# Mutations in a minibinder against a Burkholderiales HIT domain-containing protein

The target is a HIT domain-containing protein from Burkholderiales, possibly a single domain of it, and the binder is a 67-residue minibinder.

Target sequence: MKECVLCSRHTDEVVLYIHDNWRVLLVEDADYPGFCRVVWSDHVSEMTDLSPTDRAELMQVVWLVEETIRKVMQPDKINLASLGNMVPHLHWHIIPRYANDRNFPDSVWSAAKRKPDEKDRLIRKDRISELKKTLSVILERQYGLSRKP

Starting binder: QRPLTPKQERSFRQKVLDAIEAGSPIQAAAADRYMERVHGGPPTEAHLAFLTGEQRARFDELRRRAQ

Predicted structure:
């Protein structure tokens, strides 16, 4: 039986914030700057495995991360997706999308439709530092200081 | 083992009460795993003292079913 990659933090995760019940990750993908995940701490497969209180908390975090990405990354659209076929440990993807990104209007996991403009890529990459700082401030204000890893 | 903050105490109590209300072994086990994360061990008798005897019996039954 293989160990779940989300139950244990891996050294390649870029962790933005750790709470008792969840953590927020930055996904390092040059094609999708600002792509974040919210990972639930306990190994459960589905939202409905959570109590109403816990599922409400998780979605509040997802929406707060989405709102922050919208403000800082200024995407044309946000994609929210739980999925989990490959890793059945509850997590949410929060993905800023641009009309000229690699796959638009298809999912980020589909075949590439174009090579994104280099100027746009650099502008979006430059906003990631602001995104990290803004998320940290907002999450600390709402949920307290991040736990140590 | 670490003492709970007031916020962590409230979160633990809510997880226990939610598990009892749902009759959910999954949620009861989650309450115990929460304590492993924040306290460093299982809930003590002091942590569970807020429950009535009936509630405690129900929670203990759910925990047993989760094993």

The site on the target spans strand residues H19 and W40, loop residues including D20, N21, S41, D42, S51 and R147, and helical residues D49, T53, D54 and E57. Binder helices 1 and 2 lie against this largely acidic surface. All structures and effects on binding described here come from computation rather than experiment. Each variant is compared with the parent sequence, the best design up to that point.

## K7->Y + S11->R

In binder helix 1, K7 hydrogen-bonds to the backbone of target Y143, while S11 has no stable contact. The double mutant is expected to be a much stronger binder and becomes the parent sequence.

Y7 rests against target H19, and R11 forms salt bridges with target D54 and E57. Binder Y34 and R37 also gain contacts with target N21. Pairing arginine with two carboxylates plausibly helps, although the two mutations cannot be credited separately.

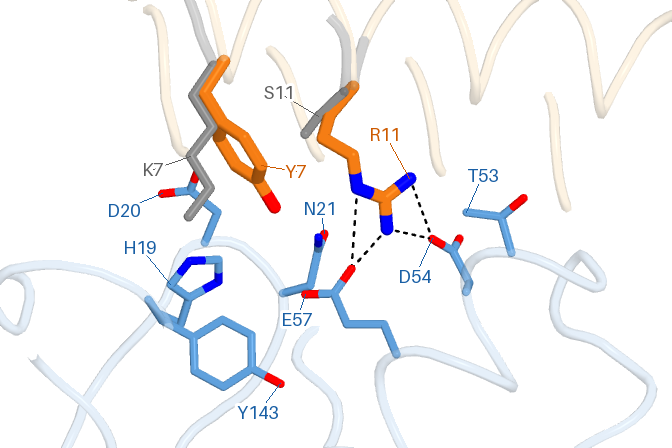
K7->Y + S11->R near target H19, D54, E57 and Y143, with old side chains gray, new ones orange and target residues blue. These views use one predicted model apiece and draw its polar contacts as dashes; some don't hold up in repeat predictions, and the text doesn't count them.

## Q14->N

Binder Q14, in helix 1, lies against target T53. With asparagine here, a much weaker binder is expected, and no reliable complex emerges. The shorter amide may fall short of T53, though that small contact hardly explains so large an effect.

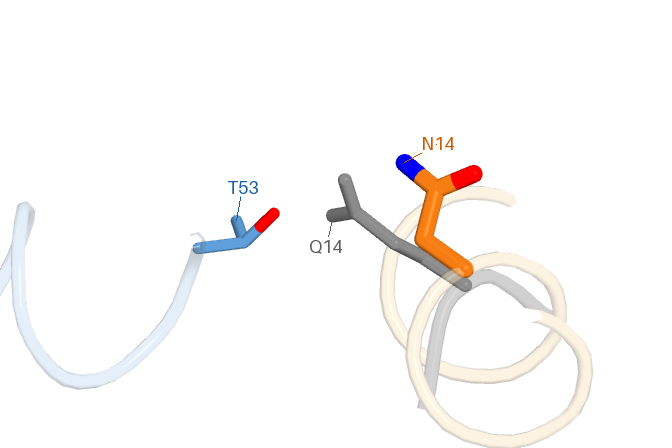
Q14->N beside target T53.

## R11->K

Binder R11 pairs with target D54 and E57. The lysine variant is expected to bind more weakly, even though both salt bridges persist. Arginine's broad guanidinium group may span two carboxylates better than a single ammonium group does.

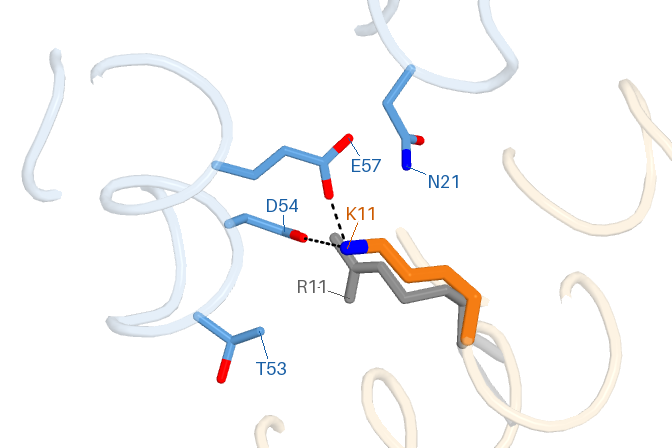
R11->K with target N21, T53, D54 and E57.

## Q8->R

In the parent sequence, Q8 of helix 1 only grazes target D20. This mutation yields a stronger predicted binder and is carried forward. R8 forms a salt bridge with D20, which apparently outweighs its proximity to the positively charged target R147.

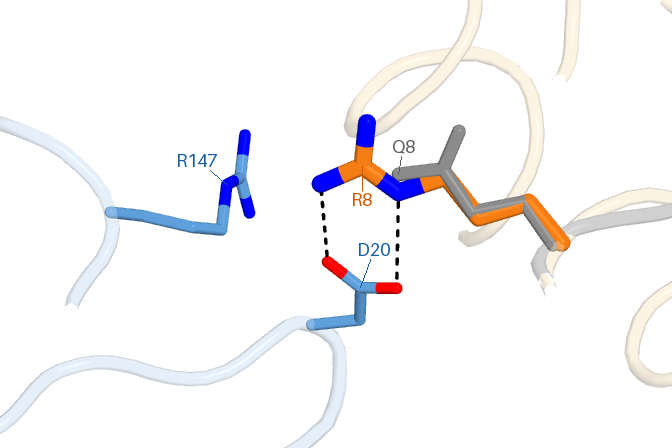
Q8->R with target D20 and R147.

## A30->D

Binder A30, in helix 2, makes marginal contact with target D42. Aspartate is expected to make the design a far weaker binder.

D30 hydrogen-bonds to target W40 but sits near target D42 and D54, where repulsion is likely. Binder Y7 also loses its contact with target H19, and binder R37 its salt bridge to D42.

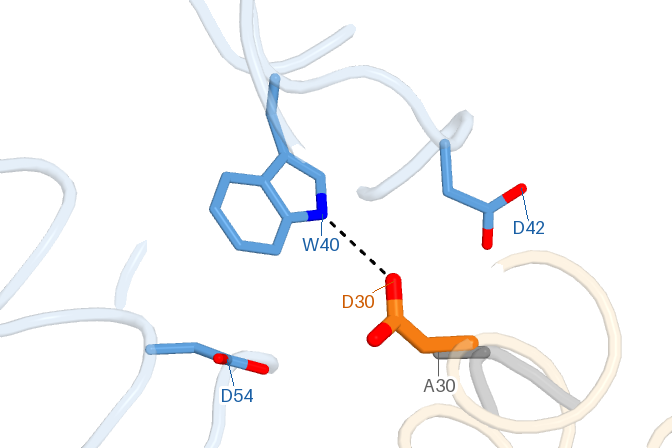
A30->D with target W40, D42 and D54.

## R37->E

R37, in binder helix 2, hydrogen-bonds to target N21 and the D20 backbone, lies against S41 and forms a salt bridge with D42. Its own backbone hydrogen-bonds to target R147, despite their like charges. The glutamate variant is expected to be a much weaker binder and has no credible docked structure. Charge reversal probably dismantles this network and sets a carboxylate against acidic loops.

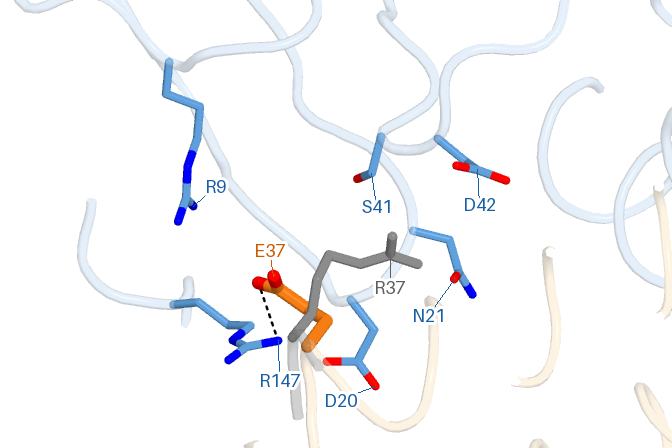
R37->E with target D20, N21, S41, D42 and R147.

## R8->E + Q27->S

Binder R8 pairs with target D20, and Q27 in helix 2 rests on target S51. Together the mutations give a far weaker predicted binder, whose placement is uncertain. E8 could repel D20 and S27 could be too short for S51, but their contributions are not separable.

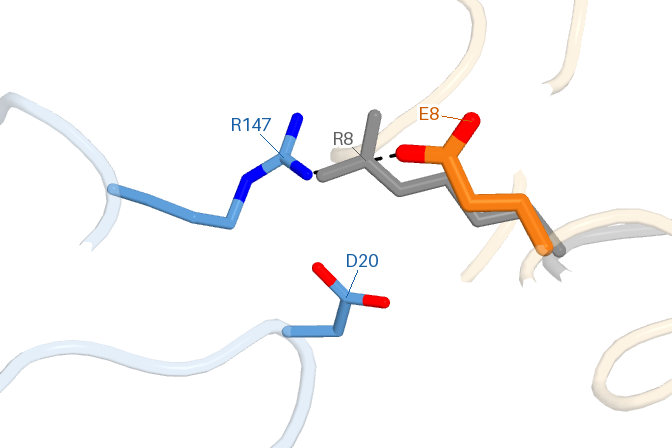
R8->E, one of the paired mutations, with target D20 and R147.

## Y34->R

Y34, in binder helix 2, hydrogen-bonds to target D20 and covers both D20 and N21. Much weaker binding is expected with arginine, and the complex cannot be modelled with confidence. Positive charge is evidently not enough here; the loop seems to need tyrosine's flat ring, its hydroxyl, or both.

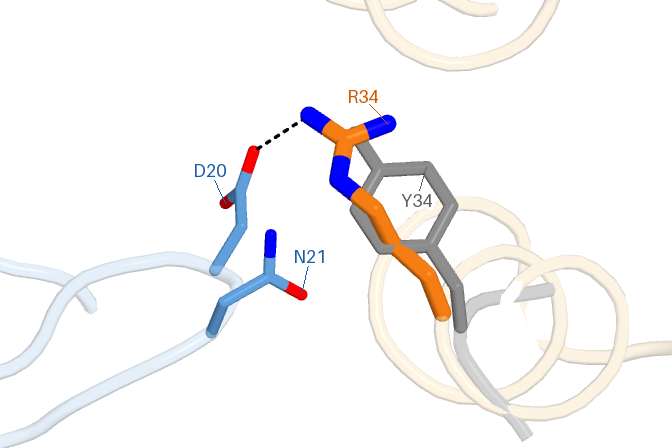
Y34->R with target D20 and N21.

## K15->R

K15, in binder helix 1, hydrogen-bonds to target N21 and forms a salt bridge with target D54. The variant is expected to be a much weaker binder.

R15 retains both interactions, while binder Y7 loses contact with target H19. The bulkier group may shift the helix, but the contacts do not account for the size of the loss.

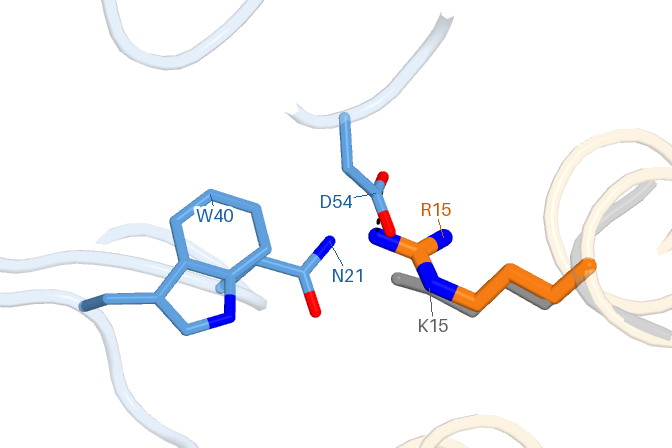
K15->R with target N21, W40 and D54.

## Y7->F + D18->P

In helix 1, binder Y7 lies against target H19, and binder D18 contacts and hydrogen-bonds to target S51. Predicted binding falls sharply for this pair.

F7 and P18 scarcely reach those partners. Proline cannot make the side-chain hydrogen bond and may distort the helix, though loss of the tyrosine hydroxyl could also contribute.

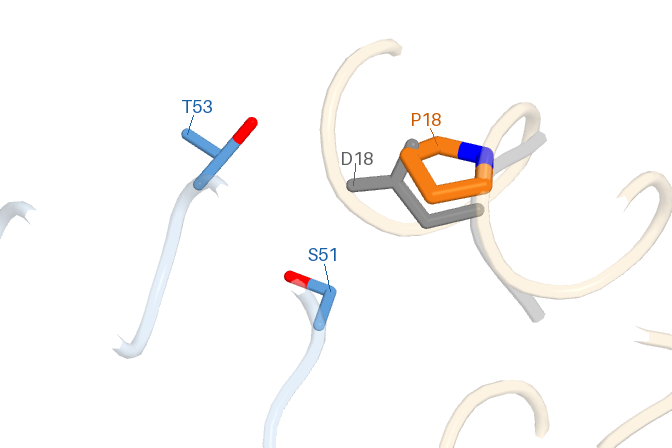
D18->P, one of the paired mutations, with target S51 and T53.

## D18->Q

Here the S51 partner, binder D18, changes alone. The variant is expected to bind about as well as the parent sequence, which is retained. Q18 keeps the contacts with target S51 and adds hydrogen bonds to the side chain and backbone of target T53. A polar group thus appears sufficient, with no need for negative charge.

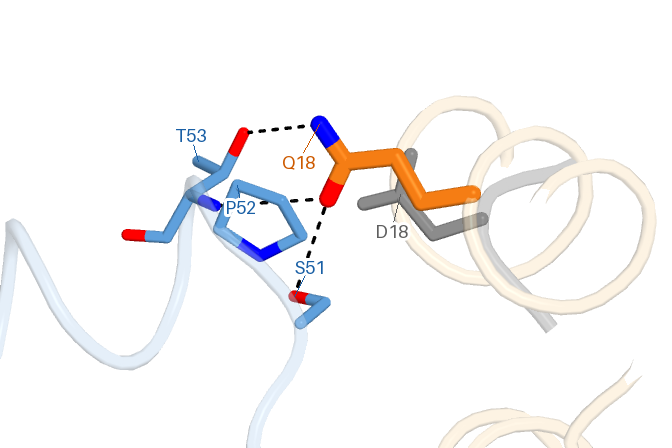
D18->Q with target S51, P52 and T53.

## Q27->M

Binder Q27 sits against target S51. Methionine gives a weaker expected binder, although M27 still contacts S51. An amide may suit this polar surface better than a thioether, but the contacts show no clear difference.

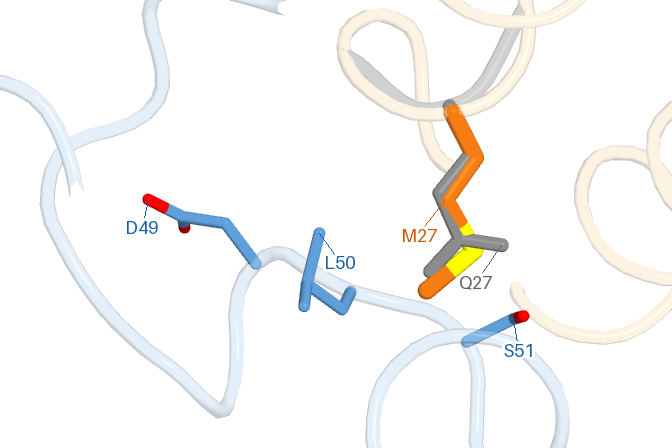
Q27->M with target D49, L50 and S51.

## K15->Q

Binder K15 links target N21 and D54. A far weaker binder is expected when glutamine replaces it, and no dependable binding mode is found. A neutral amide cannot form the D54 salt bridge, which probably contributes.

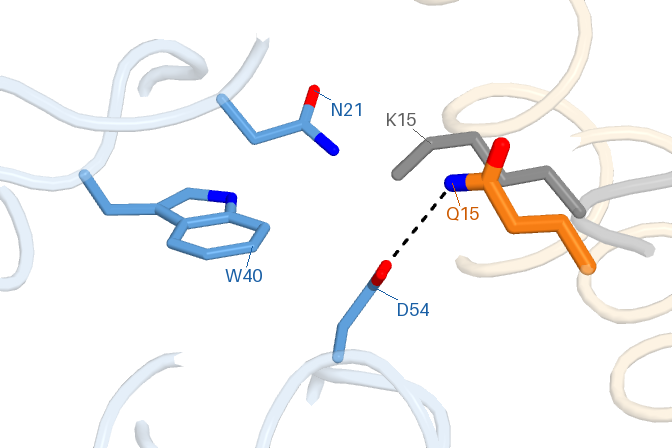
K15->Q with target N21, W40 and D54.

## K15->S

Serine now replaces the lysine that contacts target N21 and D54. This variant is also expected to be a much weaker binder. S15 has no persistent target contact, and binder R37 no longer lies close to target R147. Taken with the arginine and glutamine variants, this suggests that position 15 needs lysine's combination of reach, charge and compact tip.

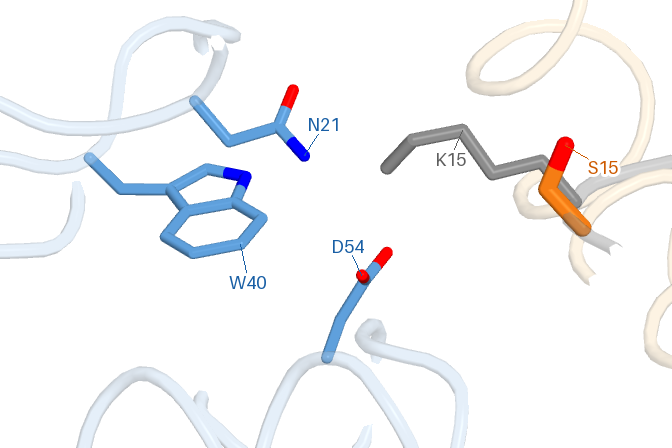
K15->S with target N21, W40 and D54.

## Q14->E + Q27->S

In the current parent sequence, binder Q14 only brushes target T53, while Q27 rests on target S51. The combination is expected to bind far more weakly.

E14 remains in marginal contact with T53, and S27 just reaches target D49 and S51. Reduced packing at position 27 and added negative charge near an acidic helix are both possible causes.

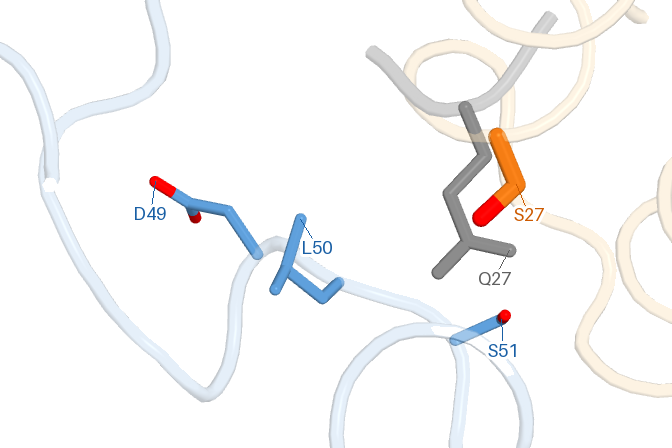
Q27->S, one of the paired mutations, with target D49, L50 and S51.

## Q14->D + Q27->M

These mutations replace the same two glutamines, beside target T53 and S51 respectively. The expected result is a much weaker binder.

D14 has no stable contact, while M27 stays against S51. Because Q27->M alone causes a smaller predicted loss, the short, acidic D14 probably adds to the penalty.

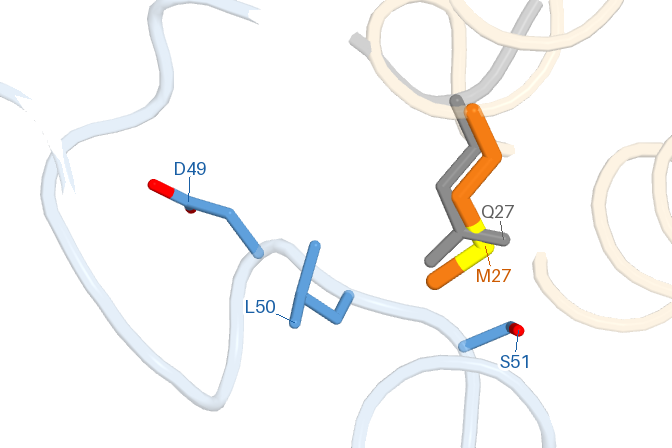
Q27->M, one of the paired mutations, with target D49, L50 and S51.

## A30->G

The methyl group of binder A30 lies at the edge of contact with target D42. The glycine variant is expected to be a stronger binder and becomes the parent sequence.

G30 is likewise barely in contact with D42, and binder Y7 loses its packing on target H19, so the contacts do not explain the gain. Removing the methyl may let helix 2 settle more comfortably against the target.

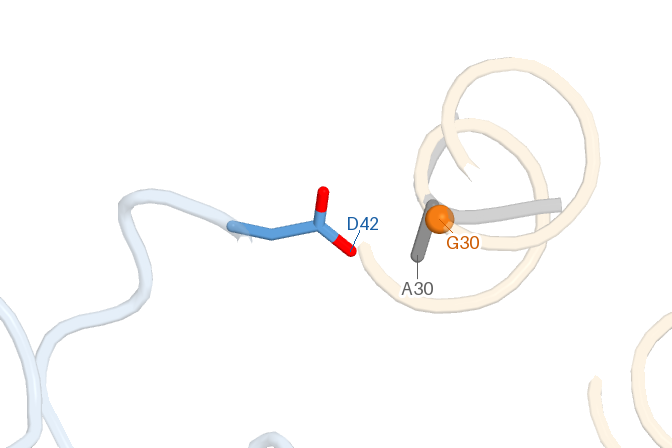
A30->G beside target D42.

## G30->Q

Binder G30 hardly contacts target D42. With glutamine in its place, the design is expected to be a weaker binder.

Q30 hydrogen-bonds to target W40 and the D49 backbone and lies against D42 and V44. Binder Y7 and Q14 also regain packing on target H19 and T53, respectively. These additions bring no net benefit, perhaps because fitting a polar side chain here costs more in crowding and desolvation than it returns.

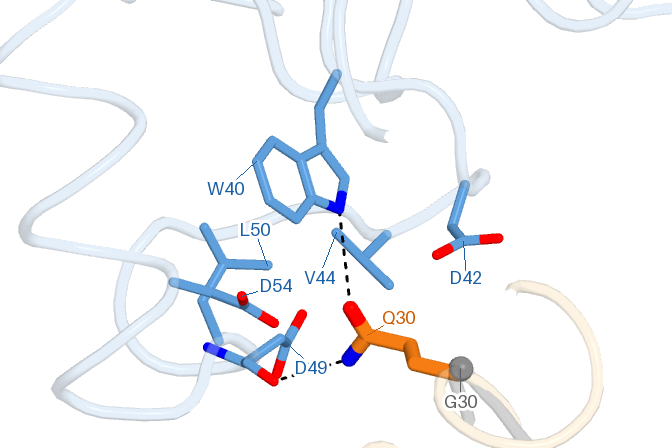
G30->Q with target W40, D42, V44, D49, L50 and D54.

## Final design

The best design carries K7->Y + Q8->R + S11->R + A30->G. It is expected to be a much stronger binder than the starting sequence, and its interface is modelled with confidence.

Final binder: QRPLTPYRERRFRQKVLDAIEAGSPIQAAGADRYMERVHGGPPTEAHLAFLTGEQRARFDELRRRAQ

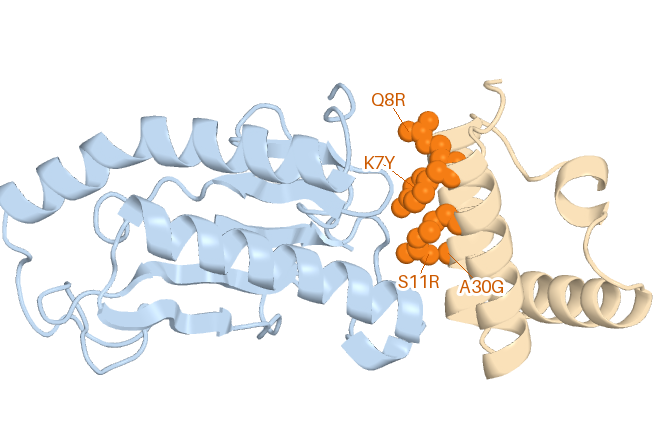
The final complex, with the target pale blue, the binder pale orange and side chains that differ from the start as orange spheres.

## What the target wants from a binder

The predictions favor basic residues matched to individual target carboxylates: R8 against D20, R11 against D54 and E57, K15 against D54 and N21, and R37 against D42 and the D20–N21 loop. Arginine and lysine are not interchangeable, since position 11 prefers the former and position 15 the latter.

Around these, the predictions favor binder Y34 over target D20 and N21, aspartate or glutamine at position 18 to hydrogen-bond to S51, glutamine at 14 and 27, and glycine at 30. Y7 is retained, but its own benefit is unestablished and its H19 contact is absent from the final model.

The changes to avoid are acidic residues at 30 and 37, a shorter side chain at 14, arginine at 34 and methionine at 27. Acidic residues at 8 and 14, proline at 18 and serine at 27 are also suspect, although they appear only in double mutants. Extra contacts do not by themselves imply stronger predicted binding.